Engineer: The target is the glycine cleavage system H protein from Limosilactobacillus: MRELANPWHQEYQGRVVVLSLTTEAQRILGPVEYWDLPEVGAKVVSNQPLIVVMAKWRYTDLTLPVNGTVVARNPRAVGWAERGATDWILRIECN

The starting nanobody, numbered sequentially along the chain, is: QVQLVESGGGLVQAGGSLRLSCAASGFTLSNYNVAWFRRAPGKEREFVAAILRIIDYTYYADSVKGRFTISRDHAKNTVSLQMNSLRPEDTAVYYCAAGRTFSLDDFDEDDMEYWGQGTRVTVSA

Folding the sequences together gives this model.
């Protein structure tokens, strides 16, 4: 099984981390076509594959890099992804 | 006891139809991508069809498009392959497989986590 290692770029704004895909993850996956993201308010843990991505080259689960609560989802990345929705995916308030 | 079990294989004349079934016990197929692969005598195993767990999105090998249909029954915990307009070239052992990750450019069988034992399909001229 080929899985992505560390697919997330993390930018902290206080206790909130803003997650986007790394350049390497984007190259491996290709353009993402569909995101299945946890809902706003969901409790997330780093050891669970809570995200599903359907991209041009790969269908896979992704795990999150932090524990916390989802506080925002990029609306252009929920479900069928809009072209250019690469600058952020999720905002998580860390435990 | 985690298993995938294929059924529905047999002998059929060219132009006929068969419906293969893949049933899971010990785990929930709804959480997995499911694919059919086949191995003809003397050949390597090749991709036939897949249904992804997200939104039940489907893919088919070019050789079977328009003739085969993959579908999922979440309540019965099964995946089916309806094979119509069968040809002698479709003769093979058909394998059901399940995995959480799947390469969408080459349909790599190495992504599959569970495999059935296969069901034989013979299409006579």
């Amino acid at each position: 099984m080929r899985e992505l290692a560390n697919p997330w770029h993390q930018e902290y704004q206080g206790r909130v981390v803003v997650l986007s895909l790394t350049t390497e993850a984007q190259r491996i996956l290709g353009p993402v076509e569909y995101w299945d993201l946890p809902e706003v308010g969901a409790k997330v843990v780093s050891n669970q594959p809570l995200i599903v991505v359907m991209a041009k080259w790969r269908y896979t689960d992704l795990t999150l890099p932090v524990n916390g609560t989802v506080v925002a989802r990029n609306p252009r990345a929920v479900g069928w992804a809009e072209r250019g929705a690469t600058d952020w995916i999720l905002r998580i308030e860390c435990n | 006891q985690v298993q995938l079990v294929e059924s529905g294989g047999g002998l059929v004349q060219a132009g006929g139809s068969l419906r293969l079934s893949c049933a899971a016990s010990g785990f929930t197929l709804s959480n997995y991508n499911v694919a059919w692969f086949r191995r003809a005598p003397g050949k390597e195993r090749e991709f036939v069809a897949a249904i992804l767990r997200i939104i039940d999105y489907t893919y088919y090998a070019d050789s079977v498009k328009g003739r085969f249909t993959i579908s999922r029954d979440h309540a019965k915990n099964t995946v089916s392959l309806q094979m119509n307009s069968l040809r002698p070239e479709d003769t093979a052992v058909y394998y059901c497989a399940a995995g959480r990750t799947f390469s969408l450019d080459d349909f790599d069988e190495d992504d599959m986590e569970y495999w059935g034992q296969g069901t034989r399909v013979t299409v006579s001229a």

Analyst: All structures and outcomes here are computed predictions, not measurements.

Engineer: How should Y57->R + F102->I + D105->E rank against the starting binder?

Analyst: Above it in predicted binding, so this variant becomes the reference. In CDR2, R57 keeps the tyrosine's contact with target M54, reaches W80 and forms a salt bridge with E33. In CDR3, I102 retains a backbone hydrogen bond to target Y59 and adds packing there, while position 105 stays against target W57. The charge pair plausibly helps, but no edit is isolated.

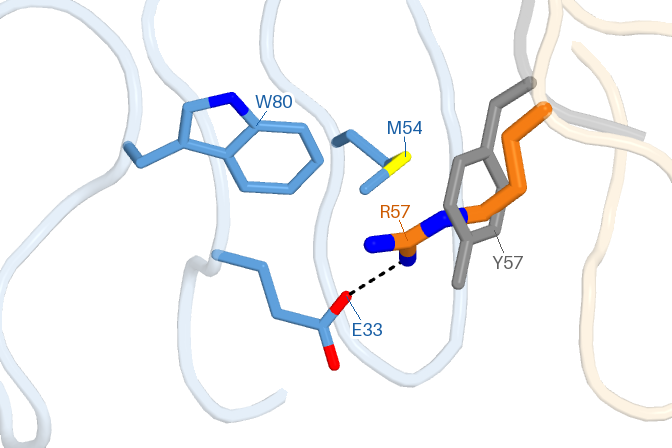
Y57->R with target E33, M54 and W80, showing the old side chain gray, the new one orange and target residues blue. Dashes in these pictures mark polar contacts in a single prediction; the description keeps to bonds found in a majority of the models.

Engineer: Is T101->D worth synthesizing for tighter binding?

Analyst: Probably not; predicted binding looks unchanged. This CDR3 position keeps its hydrogen bond to target T60, and binder D101 and D111 both gain salt bridges to target R58. The contacts don't explain why that brings no benefit.

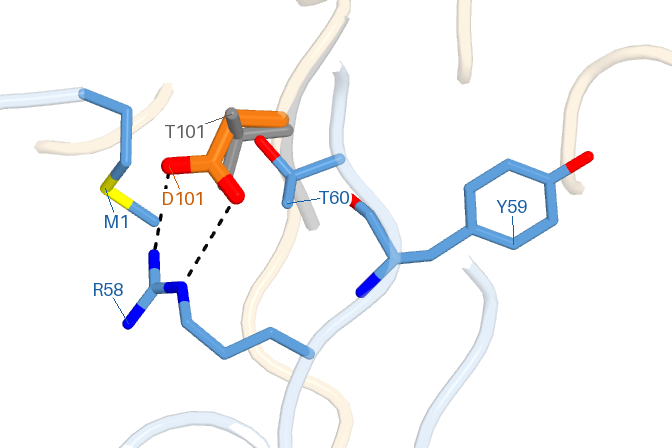
T101->D with target M1, R58, Y59 and T60.

Engineer: What verdict would you give L52->H + R100->Y + I102->L?

Analyst: Very unfavourable; predicted binding drops sharply. In the reference, L52 and I102 rest against target Y59, and R100 in CDR3 pairs with target D61. Losing that charge pair could hurt, as could a more polar residue at 52, but there is no reliable model of the variant complex to check.

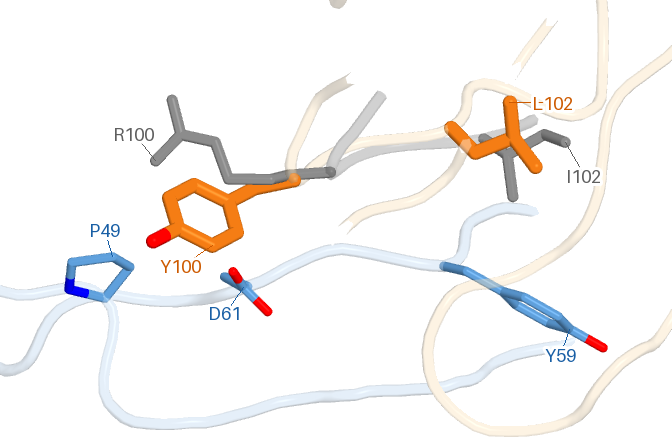
R100->Y and I102->L with target P49, Y59 and D61.

Engineer: Would you expect I55->L + I102->V to help engage the target?

Analyst: No, modelled engagement seems unaffected. I55 in CDR2 lies against target Y34, M54, Y59 and W80, whereas leucine reaches only Y34 and W80. V102 loses packing but keeps the backbone bond to target Y59. Binder R53 also loses its salt bridge to target D61, with no evident net cost.

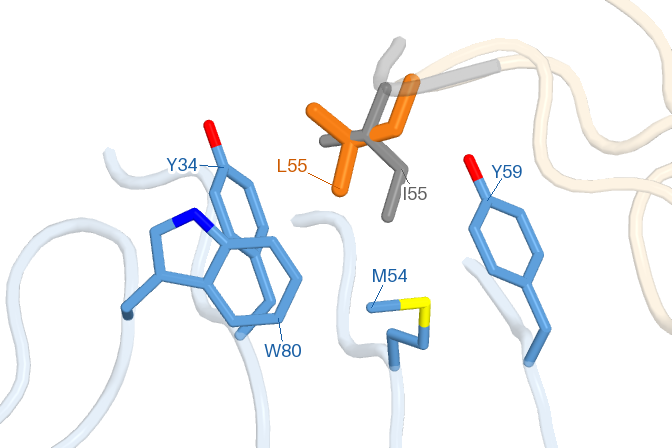
I55->L with target Y34, M54, Y59 and W80.

Engineer: Would I55->E make the binder better?

Analyst: Probably not; it is predicted to be worse. Glutamate gives up the isoleucine's packing and only grazes target W80, and binder R57 loses its pairing with target E33. A carboxylate probably sits poorly in this patch of aromatic rings and methionine.

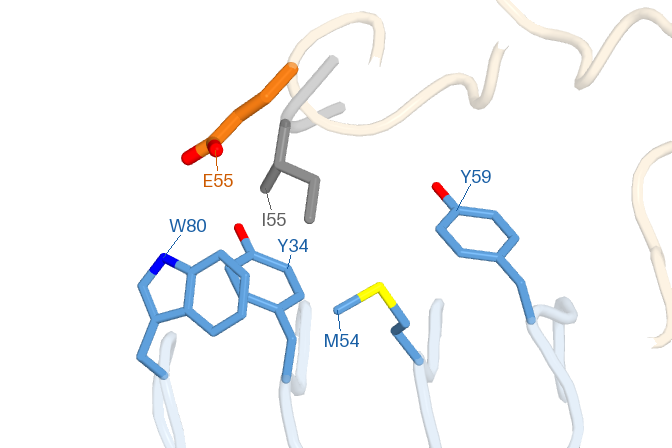
I55->E with target Y34, M54, Y59 and W80.

Engineer: Where does I55->V rank?

Analyst: Level with the reference in the predictions. Valine no longer reaches target Y59 but still meets Y34, M54 and W80, so a smaller hydrophobic side chain appears sufficient.

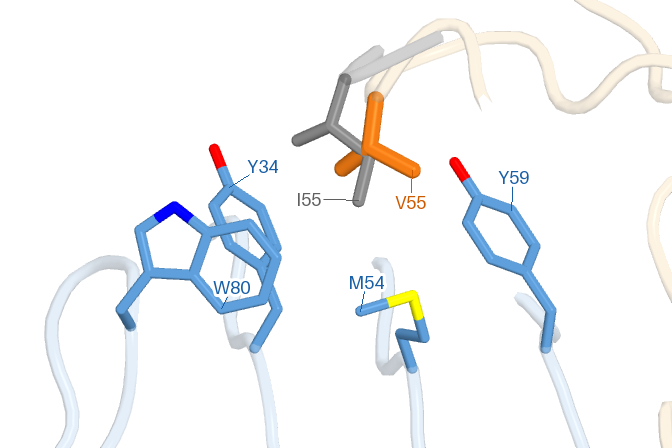
I55->V with target Y34, M54, Y59 and W80.

Engineer: If I want tighter binding, is I55->L + E105->D worth making?

Analyst: Probably not; computed binding stays about the same. L55 retains only target W80 from the isoleucine's contacts. D105 stays against target W57 and adds a salt bridge to target R2, while binder R53 loses its own to D61. These gains and losses may cancel, or each may matter little.

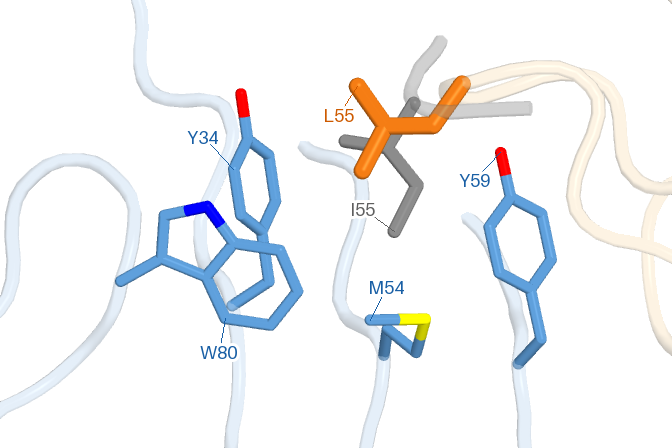
I55->L with target Y34, M54, Y59 and W80.

Engineer: What is your verdict on I55->W?

Analyst: Neutral; predicted binding is flat. Tryptophan keeps target Y34, M54 and W80 but not Y59, suggesting the patch accepts hydrophobic groups of quite different sizes. Binder R57 loses its bridge to target E33 here too, so that loss alone is unlikely to explain the glutamate result.

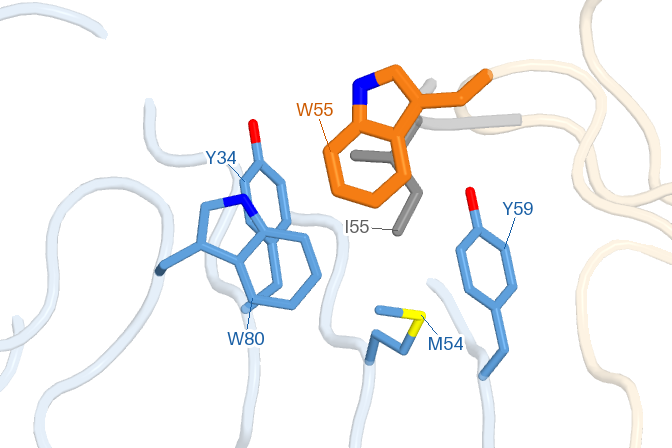
I55->W with target Y34, M54, Y59 and W80.

Engineer: Should R53->I + R100->L + D111->M help the binder engage?

Analyst: No, it is expected to hinder engagement. R53 in CDR2 and R100 both form salt bridges with target D61 in the reference, while D111 in CDR3 only brushes target M1. The variant cannot be placed with confidence, but removing both positive partners of D61 is a plausible cause.

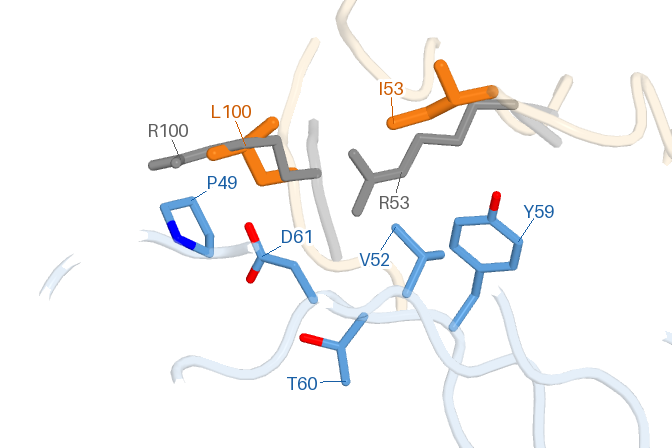
R53->I and R100->L with target P49, V52, Y59, T60 and D61.

Engineer: Would N33->T + L52->I improve the binder?

Analyst: Probably not; the prediction is worse. N33 in CDR1 has only a glancing contact with target Y59, and L52 sits against the same residue. Both replacements branch near the backbone, which might fit poorly around that ring, though the variant's binding geometry is too uncertain to tell.

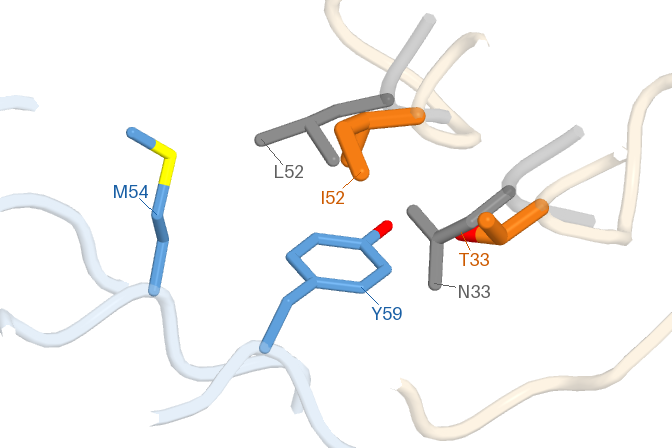
N33->T and L52->I with target M54 and Y59.

Engineer: How does R53->K + I54->P + I102->M compare with the reference?

Analyst: Level with it, as modelled. K53 preserves the salt bridge to target D61 but loses the arginine's contacts with Y59. In CDR2, I54 meets only target Y34, while proline also reaches D36, V52 and M54. M102 keeps the backbone bond to target Y59 without the packing. A gain at one position could be masking a loss at another.

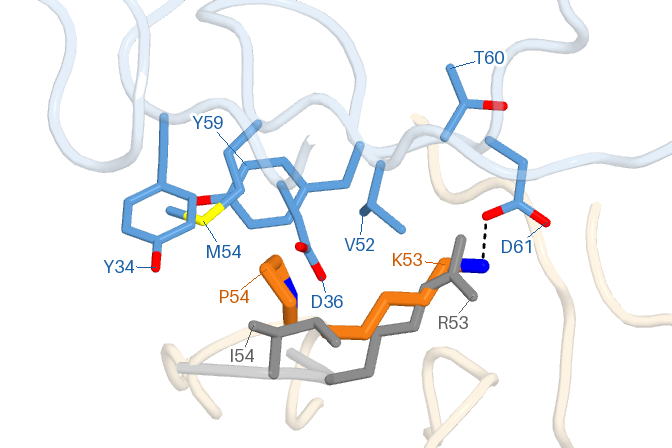
R53->K and I54->P with target Y34, D36, V52, M54, Y59 and D61.

Engineer: Is R53->K + R100->P + S103->V a candidate to synthesize for tighter binding?

Analyst: No, it is predicted to bind far worse, and no dependable bound structure emerges. K53 is tolerated in the previous trial, and S103 in CDR3 hardly contacts target W57, so suspicion falls on P100. Proline cannot pair with target D61 and may distort the loop, but its effect is not isolated.

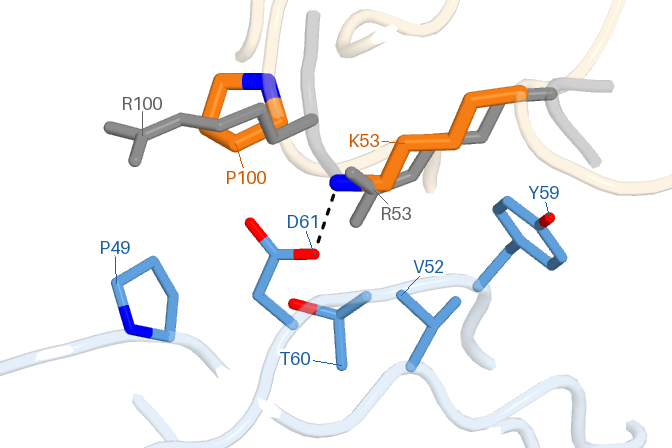
R53->K and R100->P with target P49, V52, Y59, T60 and D61.

Engineer: How would you judge I54->P + R57->I + I102->V?

Analyst: Neutral; modelled binding holds steady. P54 adds contacts with target V52 and M54. I57 gives up target E33 and W80 and lies against M54 and Y59, while V102 keeps only the backbone bond to target Y59. New packing may offset what is lost.

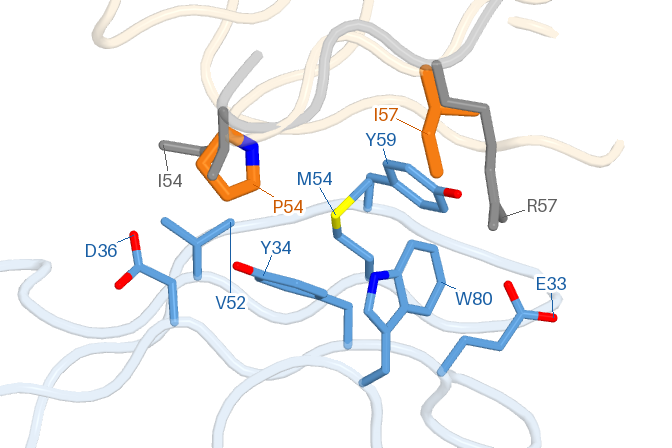
I54->P and R57->I with target E33, Y34, V52, M54, Y59 and W80.

Engineer: Do you expect R57->L alone to help engagement?

Analyst: No, predicted engagement seems unaffected. Leucine holds on to target M54 while losing W80 and the E33 salt bridge. That pair therefore looks dispensable, which cautions against crediting it for the first trial's gain.

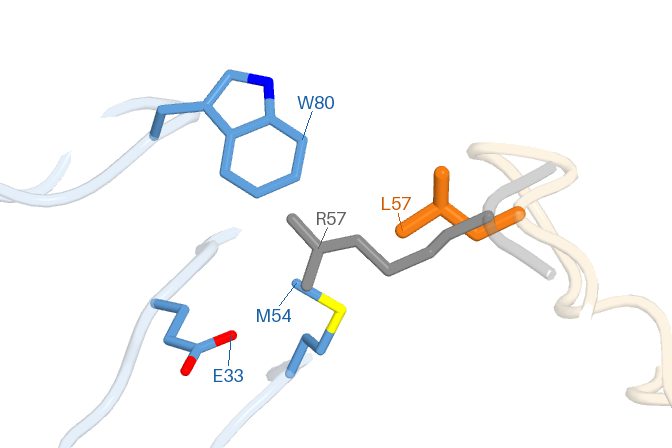
R57->L with target E33, M54 and W80.

Engineer: Would I55->Y + R100->Y + I102->L give a better binder?

Analyst: Probably not; it looks far worse in the prediction, with no trustworthy placement on the target. Position 55 accepts tryptophan against the hydrophobic patch, and 102 accepts several side chains beside target Y59. Losing the bridge from R100 to target D61 is thus a reasonable suspect, although both variants with Y100 also carry L102.

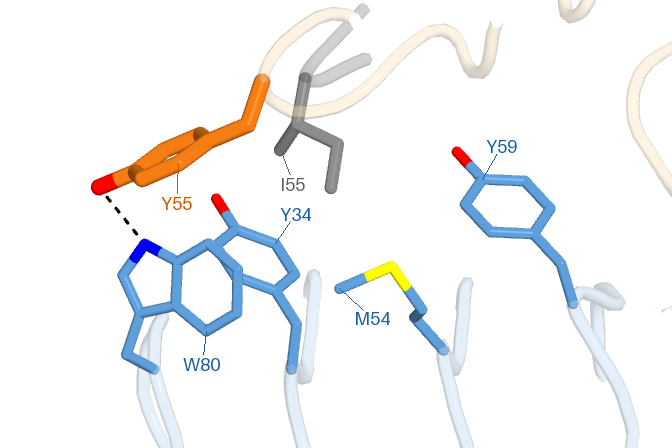
I55->Y with target Y34, M54, Y59 and W80.

Engineer: Where would you rank I102->F + L104->K?

Analyst: Far below the reference in predicted binding. L104 in CDR3 makes a backbone hydrogen bond with target W57 and nestles against R58 and Y59. The variant's contacts cannot be read reliably. Since F102 is accommodated in the starting design, lysine is the likelier problem, perhaps because it replaces hydrophobic packing with a positive charge near target R58.

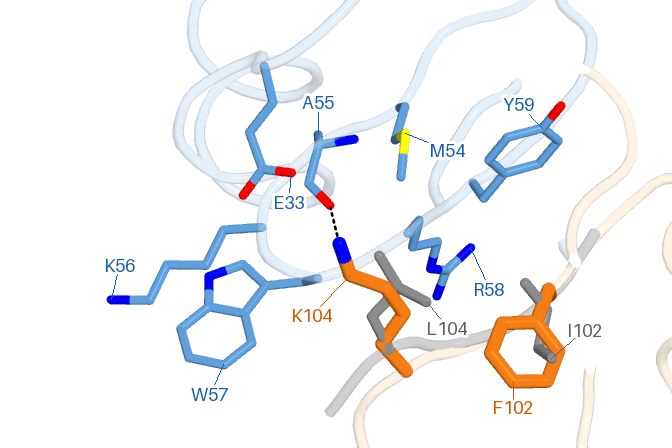
I102->F and L104->K with target K56, W57, R58 and Y59.

Engineer: Is I54->P by itself worth synthesizing?

Analyst: Yes, likely worth it; predicted binding improves, and this becomes the reference. Proline keeps target Y34 and adds M54. Binder R57 gains a hydrogen bond to target Y59, while R53 and I55 lose their contacts with it. Proline may hold CDR2 in a suitable shape, and the accompanying edits in its earlier trials may hide that benefit.

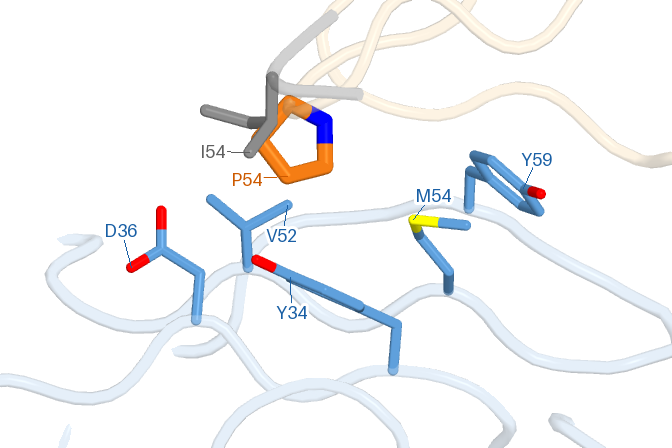
I54->P with target Y34, D36, V52, M54 and Y59.

Engineer: What verdict does N33->P + T101->D get?

Analyst: Very favourable; predicted binding rises greatly, and both edits enter the reference. P33 packs against target Y59, which asparagine only skims. D101 trades packing on target R58 and T60 for a salt bridge to R58, keeping the T60 hydrogen bond. Binder R53 regains its backbone bond to target Y59 but loses the D61 bridge. T101->D alone is neutral on the earlier reference, so the gain may come from P33 or from the edits acting together with P54.

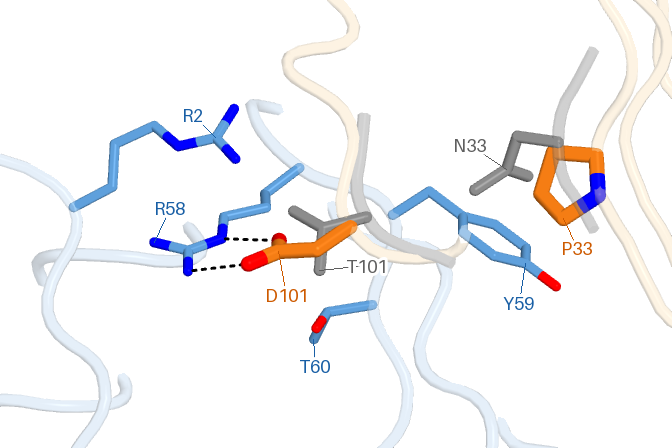
N33->P and T101->D with target R2, R58, Y59 and T60.

Engineer: Which design is best overall?

Analyst: The one carrying N33->P + I54->P + Y57->R + T101->D + F102->I + D105->E. It ranks far above the start, with a confidently predicted interface. Its sequence is: QVQLVESGGGLVQAGGSLRLSCAASGFTLSNYPVAWFRRAPGKEREFVAAILRPIDRTYYADSVKGRFTISRDHAKNTVSLQMNSLRPEDTAVYYCAAGRDISLEDFDEDDMEYWGQGTRVTVSA

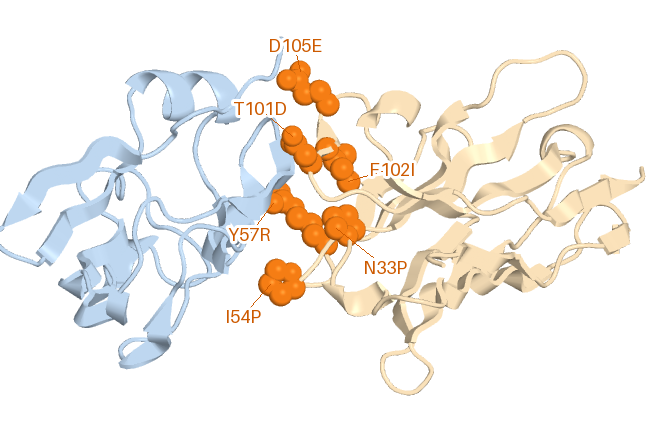
The final complex, with the target pale blue, the binder pale orange and side chains that differ from the start as orange spheres.

Engineer: What does this target want from a binder?

Analyst: The predictions favour a grip on the target stretch from W57 to D61, centred on Y59. Binder I102 and L104 make backbone hydrogen bonds along it, and the nonpolar P33, L52 and L104 surround that tyrosine. Complementary charges flank it, with binder D101 by target R58 and binder R100 by target D61, though that last contact is packing rather than a salt bridge in the final model.

On the neighbouring patch of target Y34, M54 and W80, they favour proline at binder position 54 and a hydrophobic residue at 55, where size matters little. Position 57 accepts arginine or leucine, and 105 appears to take either acid.

They disfavour glutamate at 55. With less certainty, since these edits come in combinations, they also argue against lysine at 104, replacing L52, and replacing R100, which accompanies worse predicted binding every time.